Q: The target is a DUF3024 domain-containing protein from Alcaligenaceae, with this sequence: MAFSELELARVHRTMASYIARRRPRPEIREQLDIGYSVEGQSVIIHEDRQLYDGSRLLEPIAKATWVKTQKVWKVFWMRADLRWHSYEPLAKTSTLDKVLAGLDADPYGCFWG
The starting binder is a nanobody, numbered sequentially along its chain: EVQLVESGGGLVQAGESLRLSCAASGSITNIELMGWYRQPPGKQREGVAAIVAGGLIKYAESVKGRFAISKANAKNTVYLQMNSLRPEDTAVYYCKVEWNDEEYWGQGTQVTVSS

Computed backbone of the complex, before any changes:
Amino acid sequence: MAFSELELARVHRTMASYIARRRPRPEIREQLDIGYSVEGQSVIIHEDRQLYDGSRLLEPIAKATWVKTQKVWKVFWMRADLRWHSYEPLAKTSTLDKVLAGLDADPYGCFWG
Amino acid sequence: EVQLVESGGGLVQAGESLRLSCAASGSITNIELMGWYRQPPGKQREGVAAIVAGGLIKYAESVKGRFAISKANAKNTVYLQMNSLRPEDTAVYYCKVEWNDEEYWGQGTQVTVSS
């Protein structure tokens, strides 16, 4: 299942704005940056790091999945067992903007800390 | 069903390298996760490295900078390059695949690092 064209355009617009606001200063972006991708009905936020050998490591930070039948976003974080776990404070959230606001707050240090 | 075949384990001295491989059998698409886990002697199984959807990679902190995970998509094969091995890396290493909300595990391959 995937986003419709209209849904995808809204997702990209929202995520582009979020990433622009959240990105580190331009001077350090070669070393460390953030980005997102869309996989099916999920938006995944990642860190983008330059490794010593010059290659890039894209490391998952958060996943938000749109559940069309329930009209909610489900939010996940990557734990030490290398699996996506439901992030209960944002387990059912109506809009992507509210998801992103919750990620910025990050009161338990699950995403950025 | 999915079957996983690991290879590449063995006995090495500290500081040396090993490369593990794991081939997933079957006609499977949209694999959610391919990764490596390990069980040190007397301890619980722990995550080592995984590739998730979108080509994103997560490492355990203890191996970051020393281990590198990669995959050959056409072969449904995942690799673990283990450099600068330490005695504490000694463990049975297991390949895991998550597909269709199910977990599939290999039988494990022993890695032993002597001082």
Where do they meet?

A: Mostly on the target's strands. One patch includes Ile44, His46 and Leu57 through Pro60, and another includes Met78, Leu82, Arg83 and Trp84. The binder's CDR2 loop spans both, while CDR3 faces target Arg83. Nothing here is measured in a lab: the structures are predicted, and each effect is judged by a computed score.

Q: What does the first step, L56T+I57V+E103Q on the binder, do?

A: Computed binding drops sharply, and no reliable pose emerges. Binder Leu56 normally nestles among target Ile44, His46, Leu58 and Pro60, binder Ile57 shares a backbone hydrogen bond with target Leu58, and binder Glu103 forms a salt bridge with target Arg83. Smaller side chains and a lost charge could both contribute.

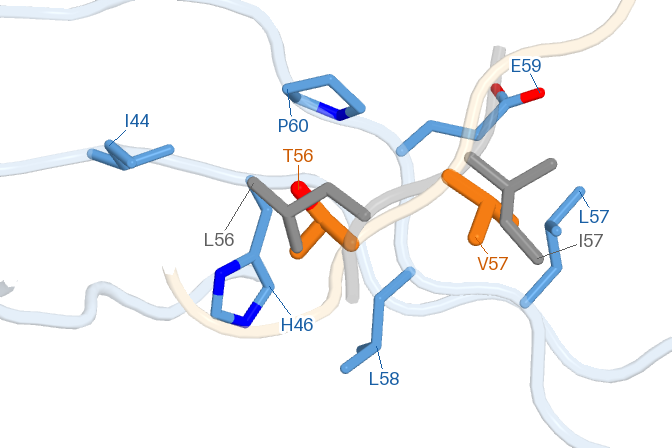
L56T and I57V near target Ile44, His46 and Leu58, with old side chains gray, new ones orange and target residues blue. Dashes in these pictures mark polar contacts in a single prediction; the description keeps to bonds found in a majority of the models.

Q: And L33M+G54L+E98D?

A: It ranks far better and becomes the current lead. Binder Leu54 rests against target Ser37 and Glu39, where glycine only grazed Glu39, and binder Val52 gains contact with target Trp84. In CDR1, Met33 makes only light contacts, while the shorter Asp98 gives up a salt bridge to target Arg83. Added packing may help, but no change is tested alone.

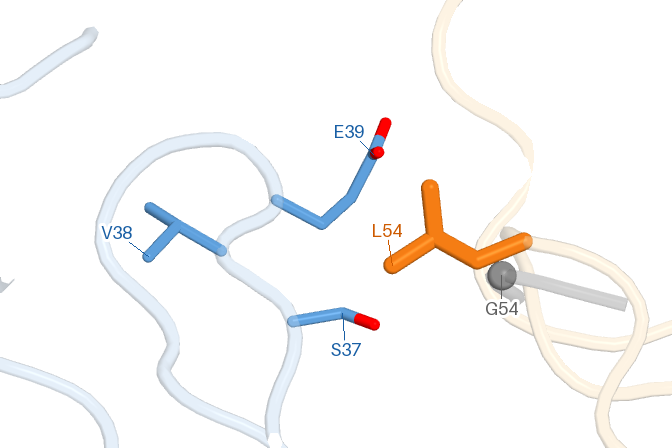
G54L beside target Ser37, Val38 and Glu39.

Q: What about A50F+L54F+G55F, all in CDR2?

A: Predicted affinity falls steeply, with no dependable placement. Binder Ala50 sits against target Leu82 and binder Gly55 skims target Leu58, so rings there and at position 54 may crowd the loop.

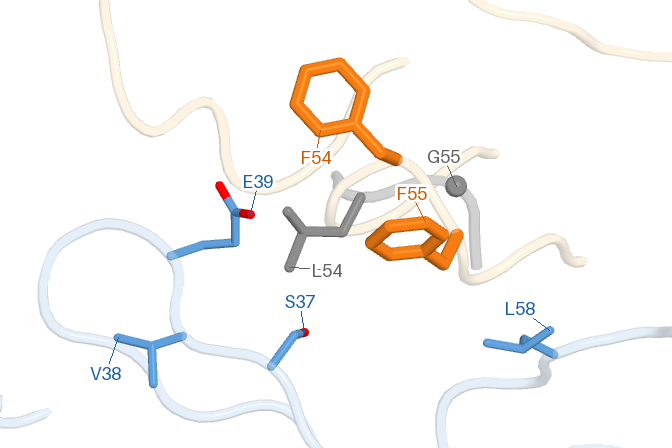
L54F and G55F near target Ser37, Glu39 and Leu58.

Q: How does V52F+L56F+Y59D fare?

A: It is far inferior by the score, and its pose is uncertain. In the current lead, binder Val52 lies against target Pro60 and Trp84. Phenylalanine may fit poorly there or in Leu56's pocket, while Asp59 puts charge where tyrosine brushed target Leu57 and Leu82.

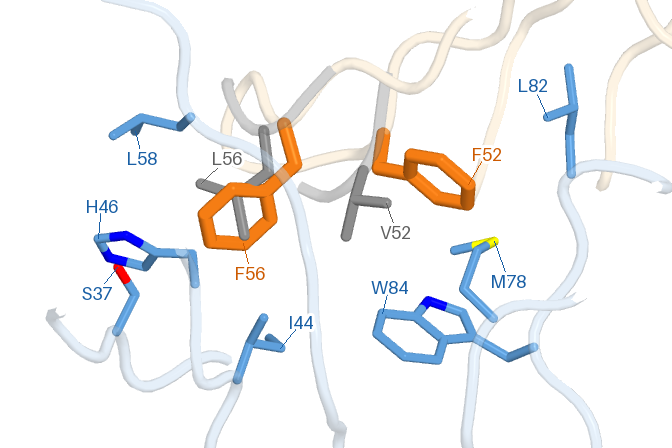
L56F and V52F near target Ile44, His46 and Trp84.

Q: And L56T+K58M+Y59W?

A: This ranks much worse, without a trustworthy pose. Binder Lys58 lies along target Met78 and Leu82 and pairs its charge with target Glu59. Methionine cannot make that salt bridge, though the smaller Thr56 or bulkier Trp59 could also be responsible.

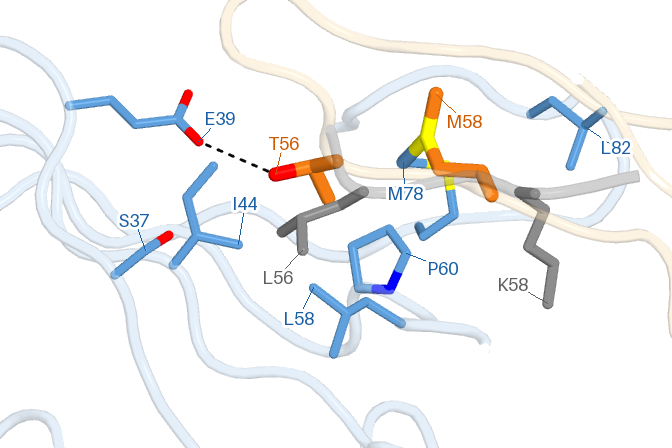
K58M and L56T near target Ile44, Pro60, Met78 and Leu82.

Q: What happens with I57K+K58W+E103D?

A: Computed binding goes far down, and the binder finds no clear position. Trp58 cannot form the salt bridge to target Glu59, and Lys57 brings charge beside the nonpolar target Leu57. Asp103 keeps its negative charge, making it a less obvious suspect.

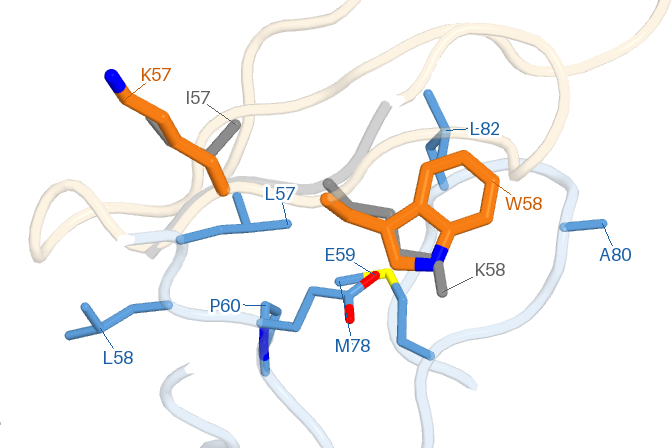
K58W and I57K near target Leu57, Glu59 and Leu82.

Q: And A50S+L56D+K96R?

A: Predicted affinity falls heavily, leaving the pose unresolved. Asp56 would bury a charge in a largely nonpolar pocket, which is usually costly. Ser50 adds polarity by target Leu82, and Arg96 retains a positive charge near target Arg83.

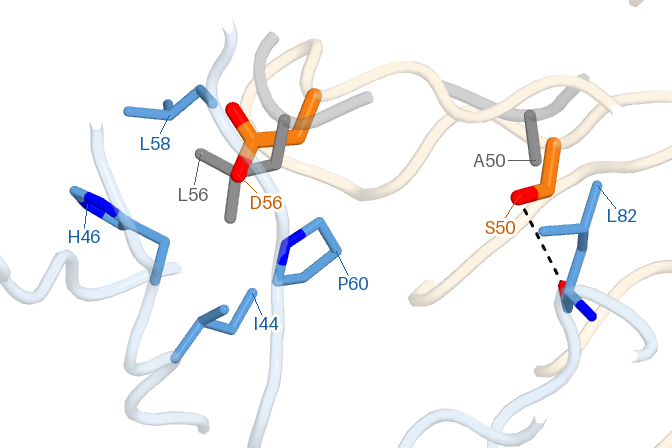
L56D and A50S near target Ile44, Leu58 and Leu82.

Q: What comes of L54Y+L56F+E103D?

A: The variant is much inferior by the score. Binder Phe56 lies along target Leu57 through Pro60, losing leucine's contacts with Ile44 and His46. Binder Tyr54 moves over to target Ile44 and hydrogen bonds to the backbone of target Leu58, while Asp103 still pairs with target Arg83. The rearranged CDR2 contacts seem a poor substitute for leucine's fit.

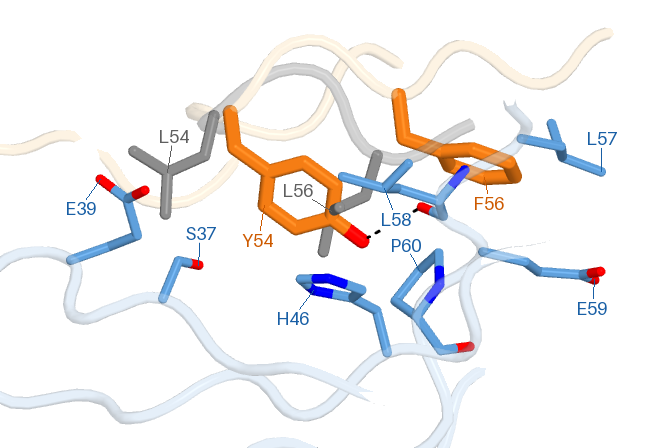
L56F and L54Y near target Glu39, His46, Leu58 and Pro60.

Q: How about N30K+V52P+G55A?

A: It ranks far worse, with no convincing pose. Binder Asn30 has no stable target contact to lose. Pro52 and Ala55 both restrict the backbone, so they may distort CDR2.

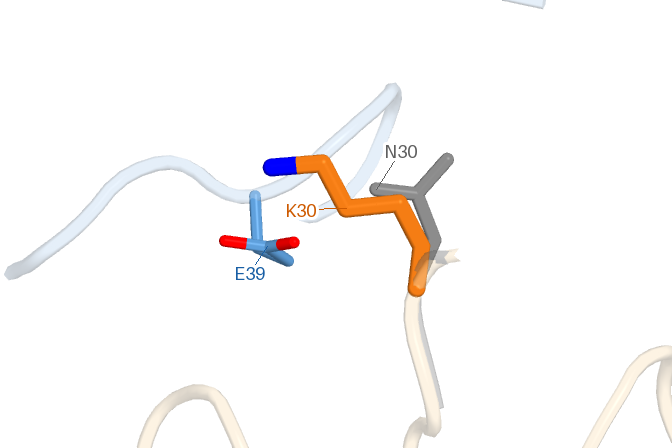
N30K near target Glu39, with the variant laid onto the earlier design's pose.

Q: And L54G+G55N?

A: Computed binding goes up, making this the current lead. Restoring glycine at 54 gives up the contacts with target Ser37 and Glu39, and Asn55 only brushes target Leu58, as glycine did. Binder Ala50 also loses its packing with target Leu82. The contacts don't explain the gain, but Leu54 is evidently dispensable.

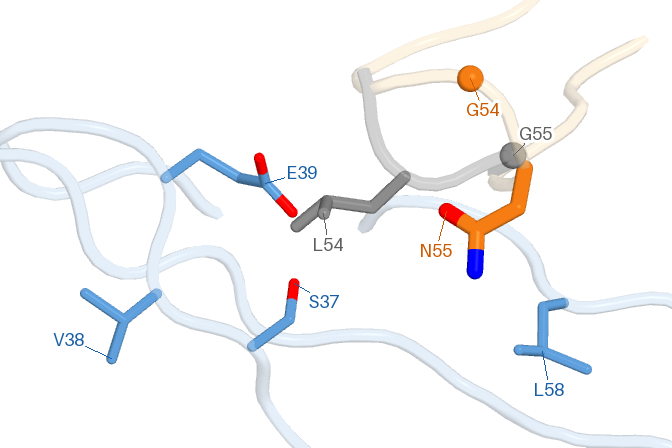
L54G and G55N near target Ser37, Glu39 and Leu58.

Q: What does M33F+I57V+Y59L do?

A: Predicted affinity falls a long way. Binder Val57 keeps isoleucine's contacts, and Phe33 leans on target Leu82. However, Leu59 loses tyrosine's light contacts, binder Val52 leaves target Pro60, and binder Tyr37 switches its hydrogen bond from the backbone of target Leu82 to that of Asp81. The ring at 33 may disturb the seating.

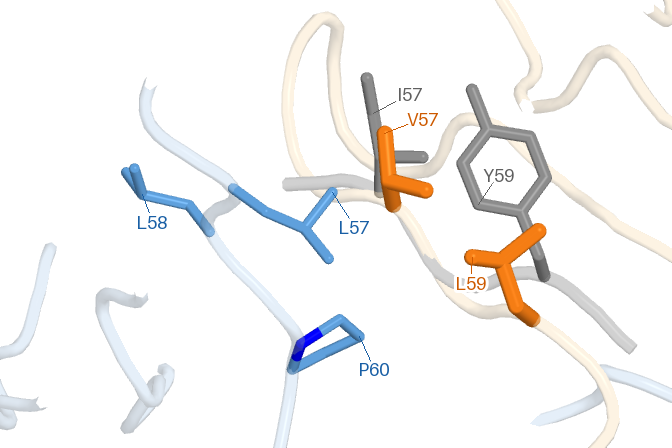
I57V and Y59L near target Leu57, Leu58 and Pro60.

Q: And M33L+D98Q+E103D?

A: This is superior by the score and takes over as the current lead. Binder Leu33 sits against target Met78 and Trp84, which methionine only skimmed. Where Asp98 had no lasting contact, Gln98 lies against target Arg83 and Trp84 and hydrogen bonds to the latter's backbone. Asp103 keeps the salt bridge to Arg83 and adds packing. Binder Glu32 and Asp101 gain backbone hydrogen bonds to target Trp84 and Arg83, respectively. Together, these suggest a closer fit along that strand.

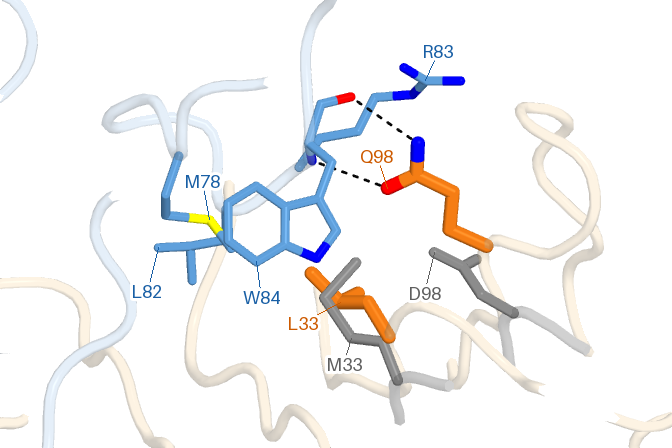
M33L and D98Q against target Met78, Leu82, Arg83 and Trp84.

Q: What about V52I+D103K?

A: Computed binding goes down sharply, and the pose becomes unreliable. Lys103 replaces attraction to target Arg83 with likely repulsion. Ile52 also adds bulk beside target Trp84, so the cause is unsettled.

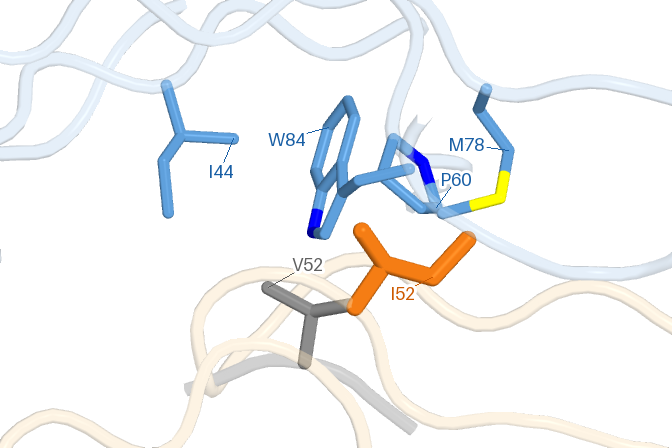
V52I near target Pro60, Met78 and Trp84, with the variant laid onto the earlier design's pose.

Q: And L33I+Q98E?

A: The pair ranks much worse. Binder Glu98 gains a salt bridge to target Arg83 but loses the hydrogen bond to target Trp84, and Ile33 makes only glancing contacts. The hydrogen bonds from binder Glu32 and Asp101 disappear too. Glutamine's amide can donate to a backbone carbonyl, whereas charged glutamate cannot, which may be part of the cost.

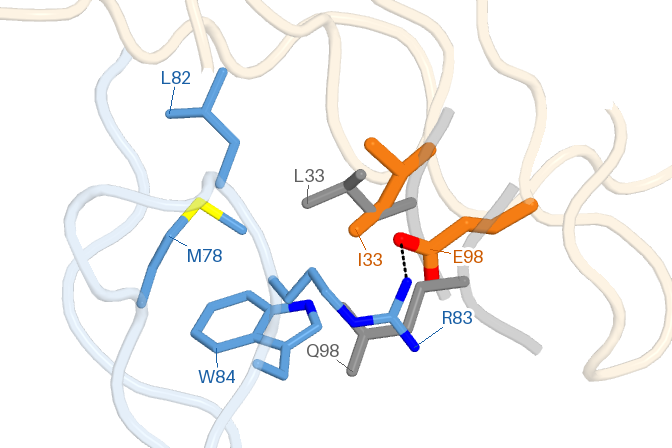
L33I and Q98E near target Met78, Arg83 and Trp84.

Q: How does N55Y+L56V+K96P turn out?

A: Predicted affinity falls, and the pose shifts. Binder Val56 leaves the pocket and just grazes target Leu57, while binder Tyr55 meets target Arg56. Pro96 removes a like charge and touches target Arg83, but binder Glu32 and Leu33 lose their hold on target Trp84. The new contacts apparently do not repay those losses.

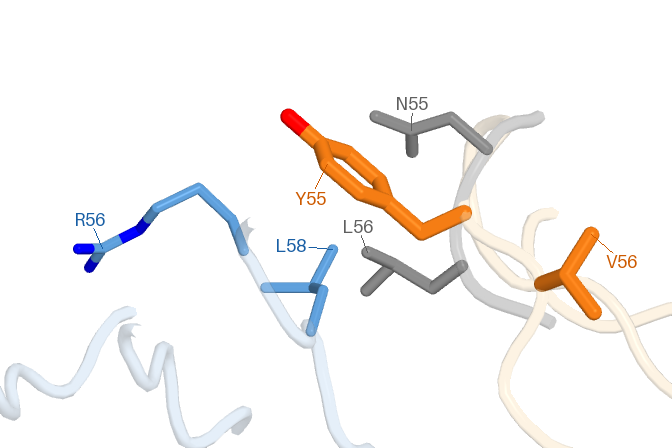
L56V and N55Y near target Arg56 and Leu58, with the old binder laid onto the new pose.

Q: And L33I+V52I+Q98T?

A: It is far inferior by the score. Binder Ile52 adds contacts with target Pro60 and Met78, but Ile33 sits loosely, and Thr98, perhaps too short, makes no stable contact. Binder Glu32 loses its bond to target Trp84, and binder Asp101 loses both its hydrogen bond and salt bridge to target Arg83.

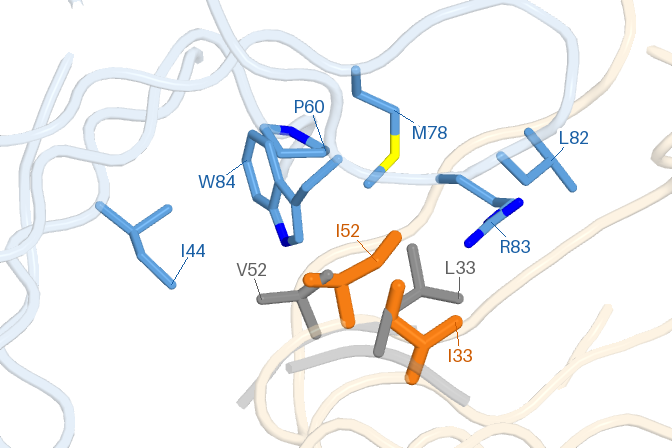
V52I and L33I near target Pro60, Met78 and Trp84.

Q: Which design is best overall?

A: The one from the M33L+D98Q+E103D step, which ranks far better than the start and has a confidently predicted interface. Its net changes are G55N+E98Q+E103D, giving this sequence: EVQLVESGGGLVQAGESLRLSCAASGSITNIELMGWYRQPPGKQREGVAAIVAGNLIKYAESVKGRFAISKANAKNTVYLQMNSLRPEDTAVYYCKVQWNDEDYWGQGTQVTVSS

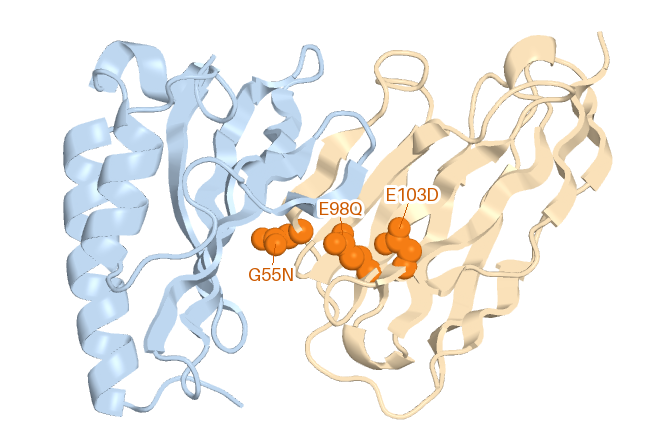
The final complex, with the target pale blue, the binder pale orange and side chains that differ from the start as orange spheres.

Q: What does this target want from a binder?

A: In CDR2, the predictions favor Leu56 in the pocket of target Ile44, His46, Leu58 and Pro60; every variant replacing it ranks worse. They also favor binder Ile57 pairing backbones with target Leu58, binder Lys58 bridging to target Glu59, and compact nonpolar Ala50 and Val52 against target Leu82 and Trp84.

At the other patch, they favor binder Leu33 on target Met78 and Trp84, a neutral Gln98 reaching the Trp84 backbone, and acidic binder residues at 101 and 103 for target Arg83.

They disfavor added aromatic bulk in CDR2, charge at 56, isoleucine at 33, and the loss of the salt bridges from 58 or 103. Since the changes all come in combinations, each single preference remains an inference.